# Substitutions in a minibinder against a Pseudomonas MakABE regulator

The target is a Pseudomonas protein annotated as a regulator of the alpha-pore-forming tripartite toxin MakABE, and the sequence used may be one domain of it.

Target sequence: MSSISALIVIDTDGALASGSAMDNAYLVDTKGYLGSWGEGTSTLNTVCQDGQVVIWSIAALNPNADVAITGFLGEMVSSGICRPSTNGPQGDQLWSGLVQSRQQFACFAYTVTLSVAGKSMSLNSSLKIA

The site combines a strand surface with neighbouring loops. It is addressed by an 80-residue helical binder, mainly through the binder's second and third helices.

Starting binder: MTAVEKSFDELAKKIKELLAKASPKQKRVIIGIGKKFLPVPNPFKLAESEEEREKFEKKYKESSKGFKKLLDKLEKYINQ

On the target, the strands contribute Val9, Tyr26, Val28 and Asp29, one loop runs from Lys31 to Thr41, and another carries Leu61 to Pro63. Nothing here has been tested in the laboratory, so all structures and effects on binding are model predictions. Every substitution is made in the binder, and each design is compared with the parent sequence, meaning the best one up to that point.

## The strand surface

The predicted effect of Leu70→Phe on binding is negative. In helix 3, leucine lies against target Val9, Tyr26 and Leu61, and phenylalanine reaches the same residues. Elsewhere, binder Lys36 loses its salt bridge to target Glu39 and binder Lys59 its hydrogen bond to the target Ser36 backbone. The larger ring may disturb how the helix sits, and leucine stays.

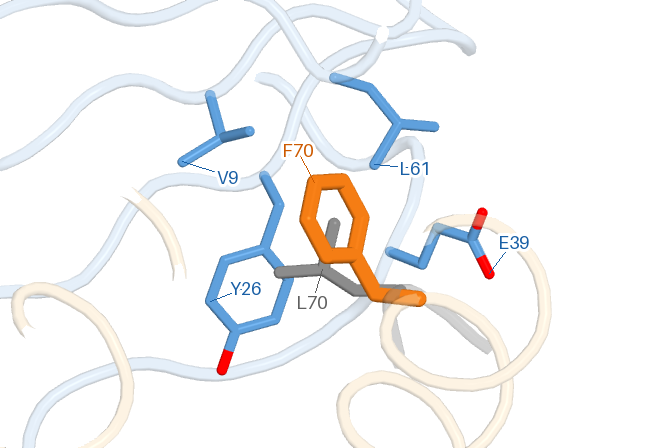
Leu70→Phe with target Val9, Tyr26, Glu39 and Leu61; in the close-ups, the old side chain is gray, the new one orange and the target residues blue. These views use one predicted model apiece and draw its polar contacts as dashes; the description keeps to bonds found in a majority of the models.

With Gly32→Pro, the binder may well bind the target more avidly, according to the model. Glycine in helix 2 only grazes target Leu7 and Val28, whereas the proline ring rests on Leu7. Binder Lys59 also gains a hydrogen bond to the target Tyr33 backbone. Added nonpolar surface and a stiffer backbone could both contribute. This design becomes the parent sequence.

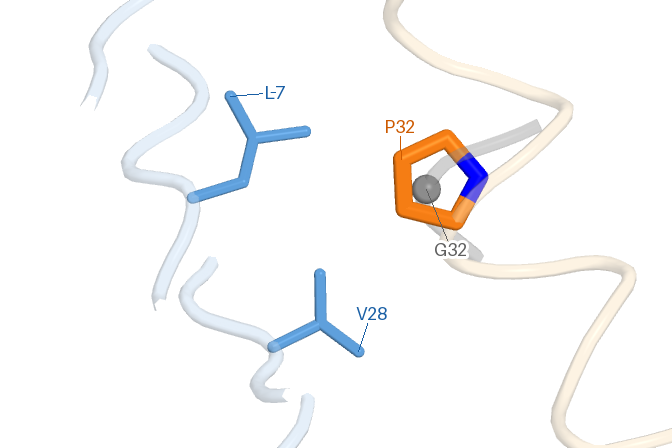
Gly32→Pro with target Leu7 and Val28.

For Lys69→Arg, the prediction is that binding holds steady. Both side chains merely brush target Tyr26 from helix 3, so exchanging one long cation for another probably offers little. Lysine is retained.

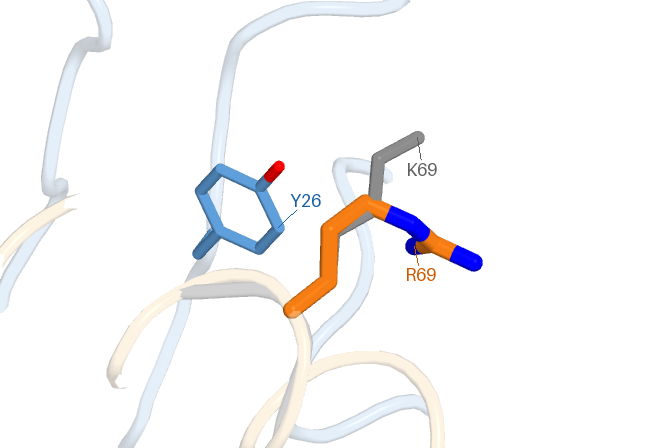
Lys69→Arg with target Tyr26.

## The loop around target Tyr33 and Trp37

The binder bearing Glu62→Asp is expected to hold the target about as well as the parent sequence. Glutamate in helix 3 leans on target Trp37, while the shorter aspartate leaves that ring and only skims target Thr41. The Trp37 contact appears dispensable here, and the substitution is not adopted.

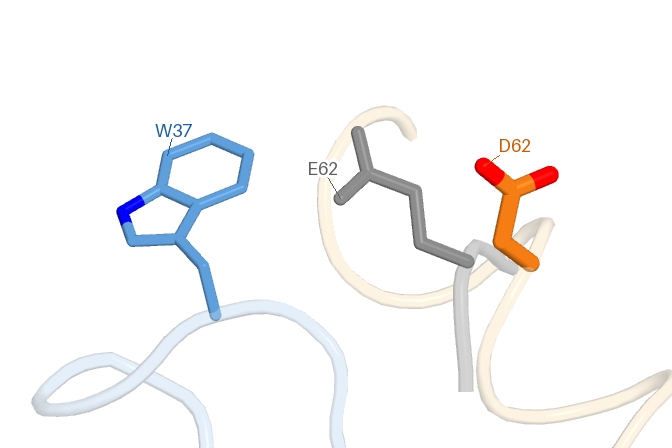
Glu62→Asp with target Trp37.

From what the model says, Lys55→Phe likely has little effect on binding. This helix 3 position trades contact with target Leu34 for contact with target Trp37. One nonpolar contact seems to replace another without net gain, so lysine remains.

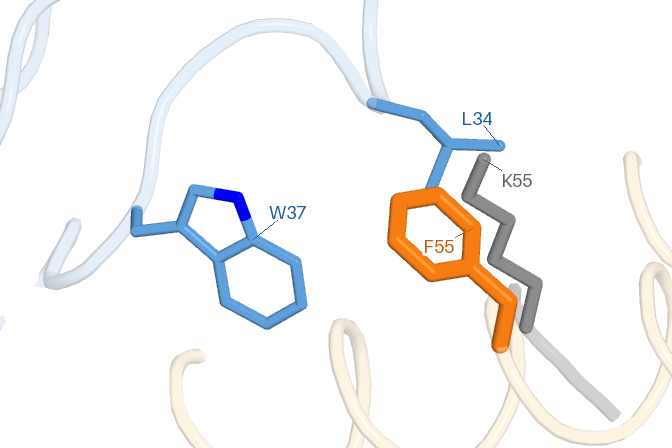
Lys55→Phe with target Leu34 and Trp37.

Modelled binding after Phe37→Ile/Phe56→Leu moves neither up nor down appreciably. The phenylalanines, in helices 2 and 3, meet target Tyr33 and Leu34 respectively, and their smaller replacements scarcely reach those residues. The two rings look inessential in this setting, but the pair is not carried forward.

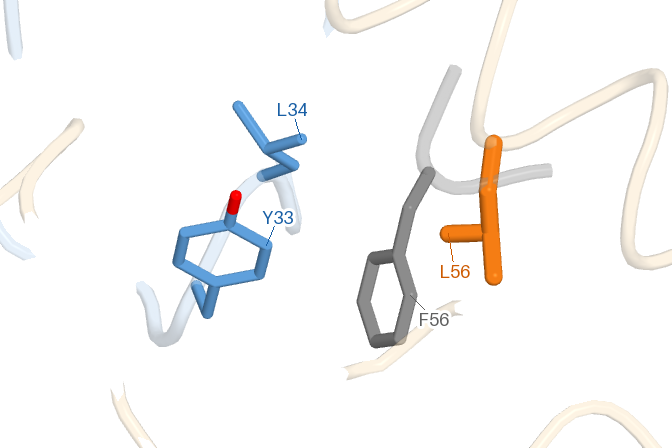
Phe56→Leu with target Tyr33 and Leu34.

## The edges of the site

The computed effect of Tyr77→His on binding is neutral. Near the end of helix 3, tyrosine hydrogen-bonds to target Asp13 and lies against target Leu61 and Asn62. Histidine preserves the packing without the hydrogen bond, which suggests that this bond adds little. Tyrosine is kept.

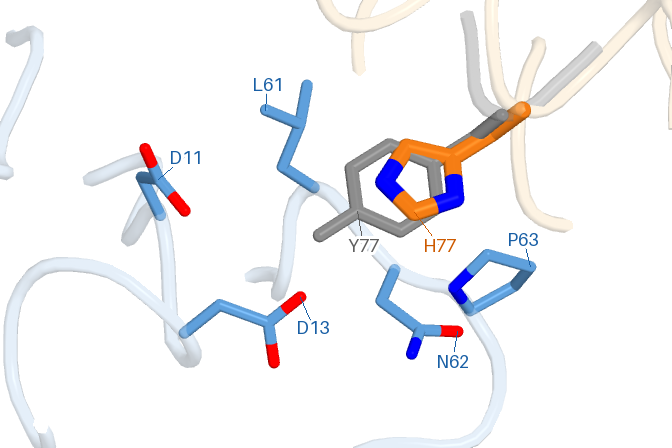
Tyr77→His with target Asp11, Asp13, Leu61, Asn62 and Pro63.

With Phe8→Leu/Tyr77→Lys, the binder is predicted to bind much as before. In helix 1, position 8 gives up its contact with target Tyr33. The lysine still meets target Leu61 and Asn62, presumably through its methylene chain, but forms no bond to target Asp13 despite its complementary charge. Neither substitution is retained.

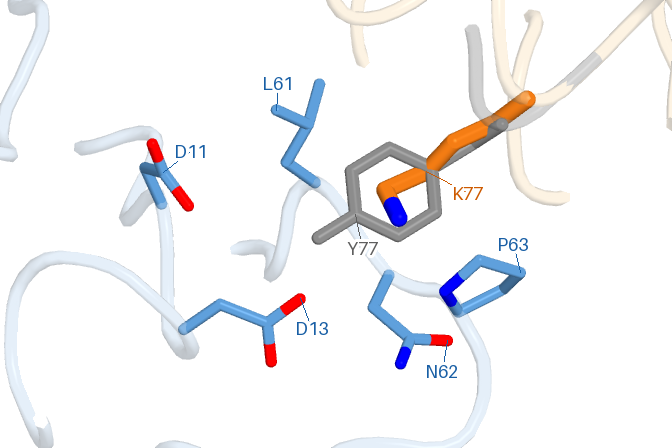
Tyr77→Lys with target Asp11, Asp13, Leu61, Asn62 and Pro63.

The modelled result for Tyr77→Ile is that binding stays level. Isoleucine touches target Leu61 but loses target Asn62 and Asp13. Every side chain tried here reaches Leu61, so that contact may be all the position needs to supply. The parent sequence stands.

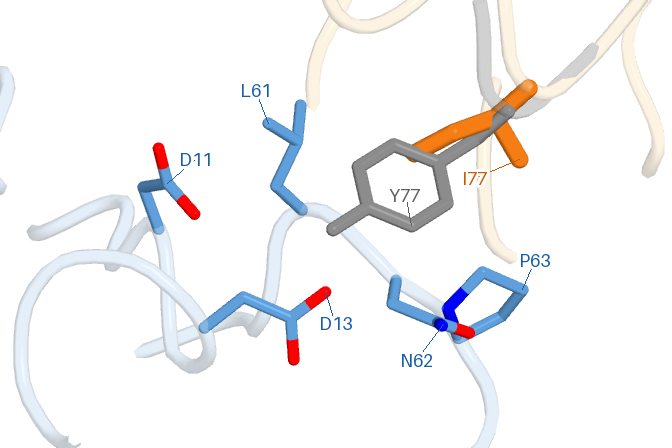
Tyr77→Ile with target Asp11, Asp13, Leu61, Asn62 and Pro63.

The binder carrying Glu62→Ser should, by computation, grip the target about as well as the parent sequence. Serine still contacts target Trp37. Together with the aspartate design, this implies that neither length nor negative charge matters much at binder position 62. Glutamate remains.

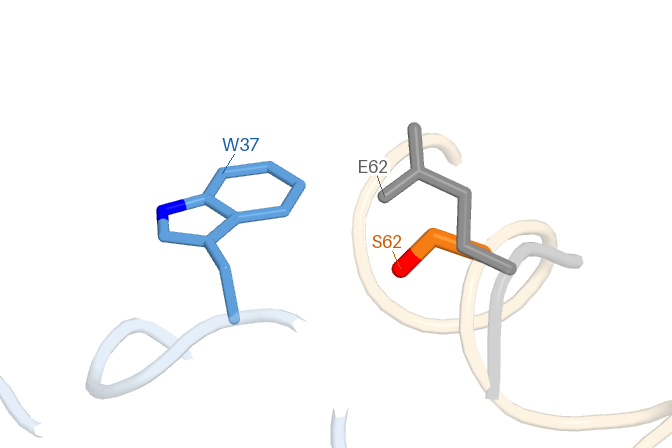
Glu62→Ser with target Trp37.

## The nonpolar patches and their polar rim

The model indicates that Val29→Ile/Pro43→Ile likely enhances binding. Both positions belong to helix 2. Valine contacts target Val9, and the longer isoleucine extends to target Ala59 as well. Binder Pro43 has no stable partner, but its replacement settles against target Tyr33. Binder Val40 also joins Tyr33, and binder Lys36 gains a hydrogen bond to target Ser36, although binder Pro32 loses target Leu7.

Fuller coverage of nonpolar surface is a plausible cause, but the two contributions cannot be separated. Both substitutions enter the parent sequence.

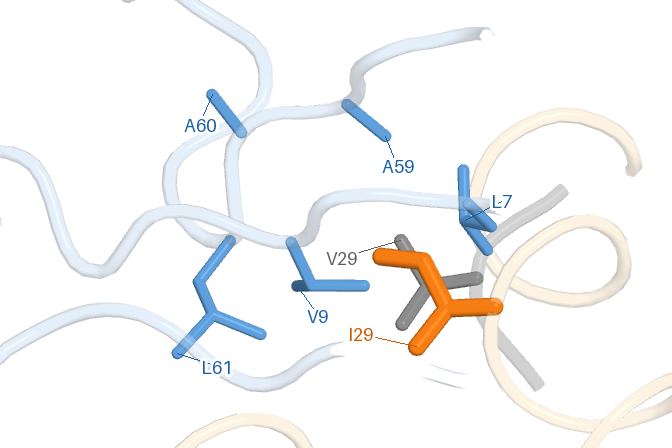
Val29→Ile with target Leu7, Val9, Ala59, Ala60 and Leu61.

Predicted binding after Leu70→Phe, now relative to this updated parent sequence, moves downward. The ring keeps target Tyr26 and Leu61 but loses Val9, and binder Lys59 loses its salt bridge to target Glu39. In both backgrounds, polar contacts along the target loop rearrange, consistent with a space that fits leucine better than a rigid aromatic group. Leucine again stays.

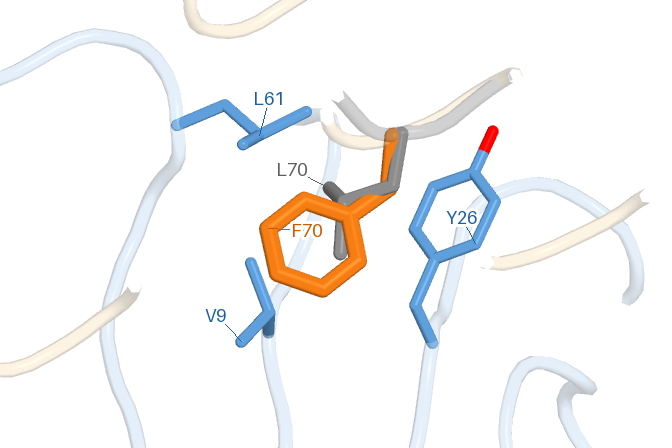
Leu70→Phe with target Val9, Tyr26 and Leu61.

Lys73→Tyr/Leu74→His has a negative predicted effect on binding. From helix 3, the lysine forms a salt bridge with target Asp11 and a hydrogen bond with target Tyr26, and tyrosine makes neither. Both positions still touch target Leu61, though histidine presents a more polar surface to it than leucine does. Either change could be responsible, and both are discarded.

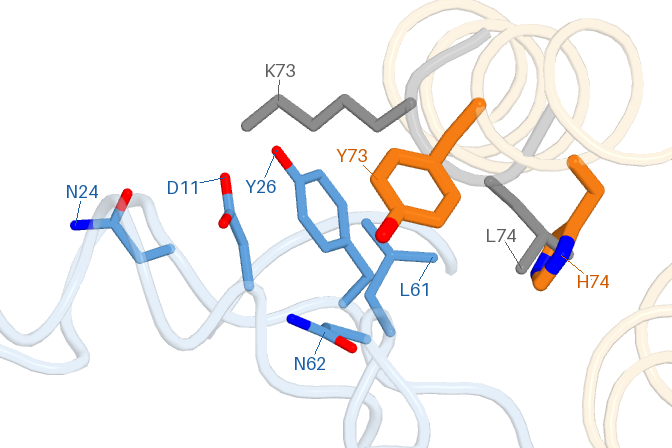
Lys73→Tyr/Leu74→His with target Asp11, Asn24, Tyr26, Leu61 and Asn62.

## Target residues 28 to 41

With Phe37→Leu, the modelled binder may well bind more avidly. Phenylalanine rests against target Tyr33, which leucine hardly reaches, so the direct contact does not explain the result. However, binder Lys36 now lies against Tyr33, binder Ser63 hydrogen-bonds to it, and binder Glu62 meets target Thr41.

Removing the ring may let these residues settle around the loop. Isoleucine at this position gave no predicted gain, but it came with a second substitution and an earlier parent sequence, so smaller size alone is not shown to suffice. Leucine is carried forward.

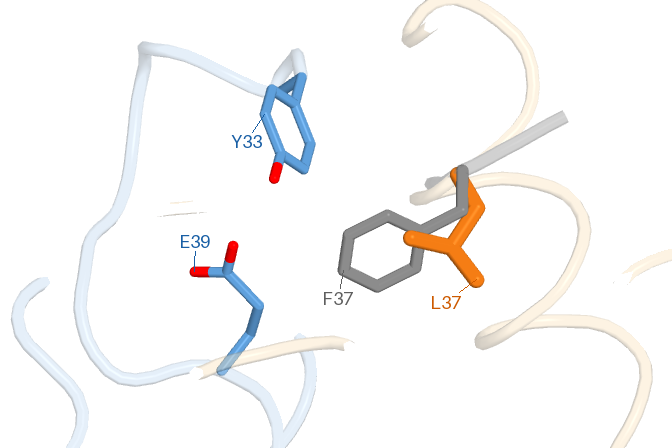
Phe37→Leu with target Tyr33 and Glu39.

The prediction for Lys59→Leu is that binding deteriorates sharply. The lysine reaches from helix 3 across target Tyr33, Leu34 and Trp37, hydrogen-bonds to the backbone of target Tyr33 and Ser36, and forms a salt bridge with target Glu39. Leucine retains only a glancing contact with Trp37. Shorter and uncharged, it cannot donate side-chain hydrogen bonds to the loop, which probably accounts for the loss. Lysine is retained.

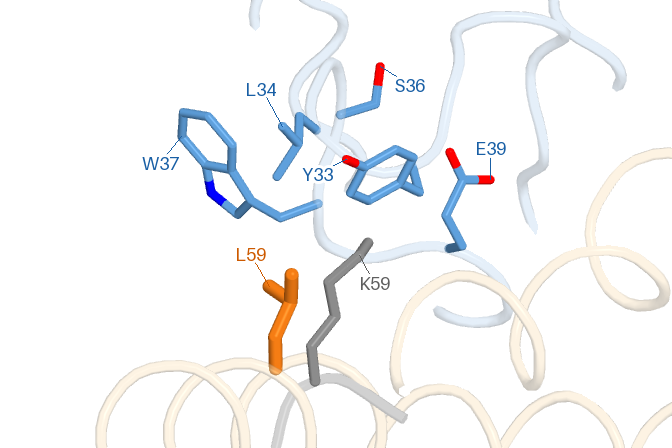
Lys59→Leu with target Tyr33, Leu34, Ser36, Trp37 and Glu39.

The binder bearing Lys36→Arg is expected to hold the target far less well than the parent sequence. From helix 2, lysine forms a salt bridge with target Asp29 and hydrogen-bonds to target Ser36 and the backbone of target Lys31 and Gly32. Arginine makes salt bridges with target Asp29 and Glu39, but loses those hydrogen bonds and the contact with target Tyr33. Binder Lys59 also loses its bridge to Glu39.

Charge alone thus seems insufficient: the compact ammonium group probably fits among the loop's oxygen atoms where a broad guanidinium group cannot. The substitution is rejected.

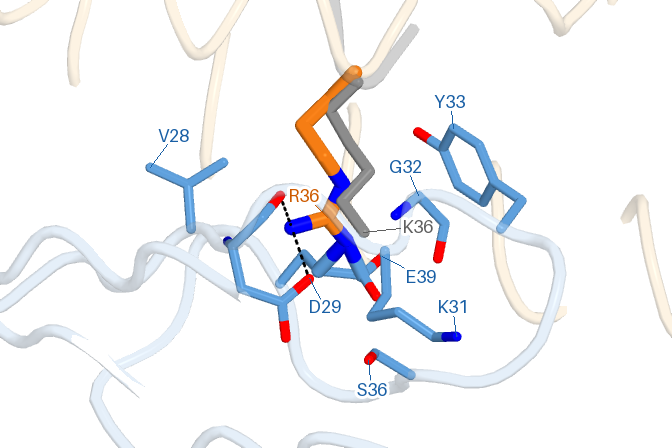
Lys36→Arg with target Val28, Asp29, Lys31, Gly32, Tyr33, Ser36 and Glu39.

According to the model, Phe67→Gly likely diminishes binding by a large margin. The ring covers target Val28, Glu39 and Gly40, whereas glycine leaves them and makes only slight contact with target Trp37. Binder Lys36 also loses its contacts with target Val28, Tyr33 and Ser36. The ring probably both buries surface and supports that lysine, and glycine may additionally loosen helix 3. Phenylalanine stays.

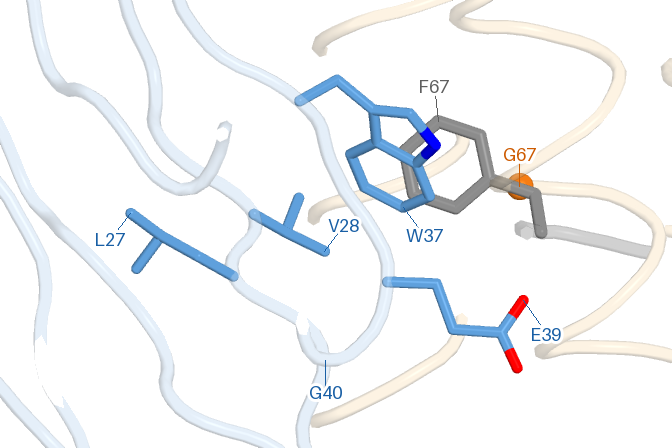
Phe67→Gly with target Leu27, Val28, Trp37, Glu39 and Gly40.

Per the model, binding after Ser63→Lys moves downward relative to the parent sequence. Serine in helix 3 hydrogen-bonds to target Tyr33 and touches target Glu39. The new lysine bonds to the backbone of target Tyr33 and Ser36 and forms a salt bridge with Glu39, but these partners already serve binder Lys59. That residue loses its bonds to Tyr33 and Glu39, while binder Lys36 loses target Ser36. The added cation appears to compete with its neighbours, and serine is kept.

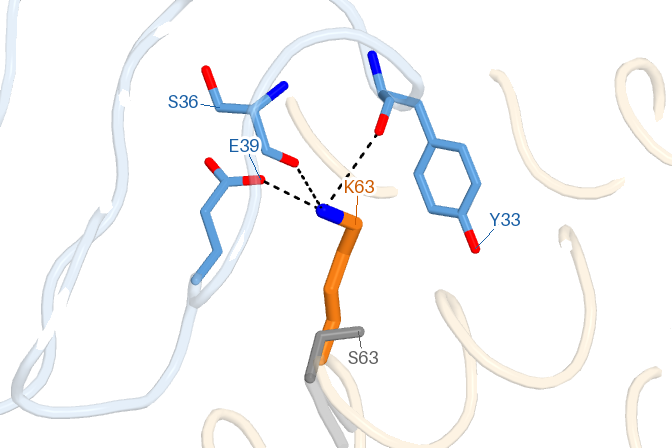
Ser63→Lys with target Tyr33, Ser36 and Glu39.

## What the target favors

The best design overall carries Val29→Ile/Gly32→Pro/Phe37→Leu/Pro43→Ile. It is predicted to bind far better than the starting binder, and its interface is modelled with confidence.

Final binder: MTAVEKSFDELAKKIKELLAKASPKQKRIIIPIGKKLLPVPNIFKLAESEEEREKFEKKYKESSKGFKKLLDKLEKYINQ

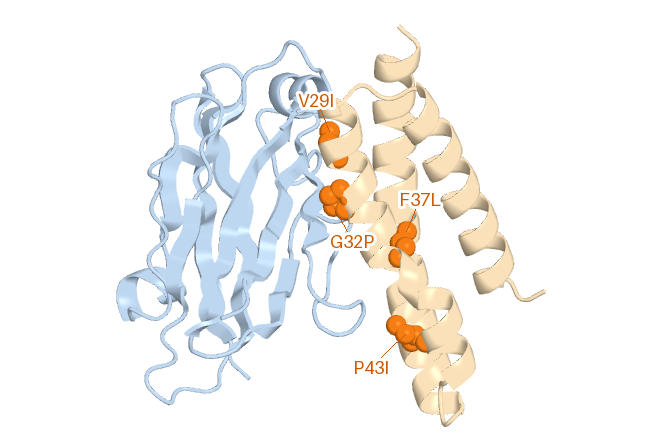
The final complex, with the target in pale blue, the binder in pale orange and side chains that differ from the start as orange spheres.

The predictions favor an interface centred on binder Lys36, Lys59 and Phe67. The lysines supply hydrogen bonds to the target loop's backbone and salt bridges to target Asp29 and Glu39, while the aromatic ring covers target Val28 and Gly40. A small polar residue suits binder position 63 alongside them.

Around this centre, the model prefers moderately sized nonpolar side chains on the binder: leucine at 37 and 70, proline at 32, and isoleucine at 29 and 43, the last two assessed only together. Binder Lys73 and Leu74 are likewise best kept as a pair, facing target Asp11, Tyr26 and Leu61. Binder positions 55, 62, 69 and 77 tolerate the alternatives tried without predicted gain.

The predictions argue against arginine at binder position 36, leucine at 59, loss of the ring at 67, phenylalanine at 70, and an extra lysine at 63 that competes for partners already engaged.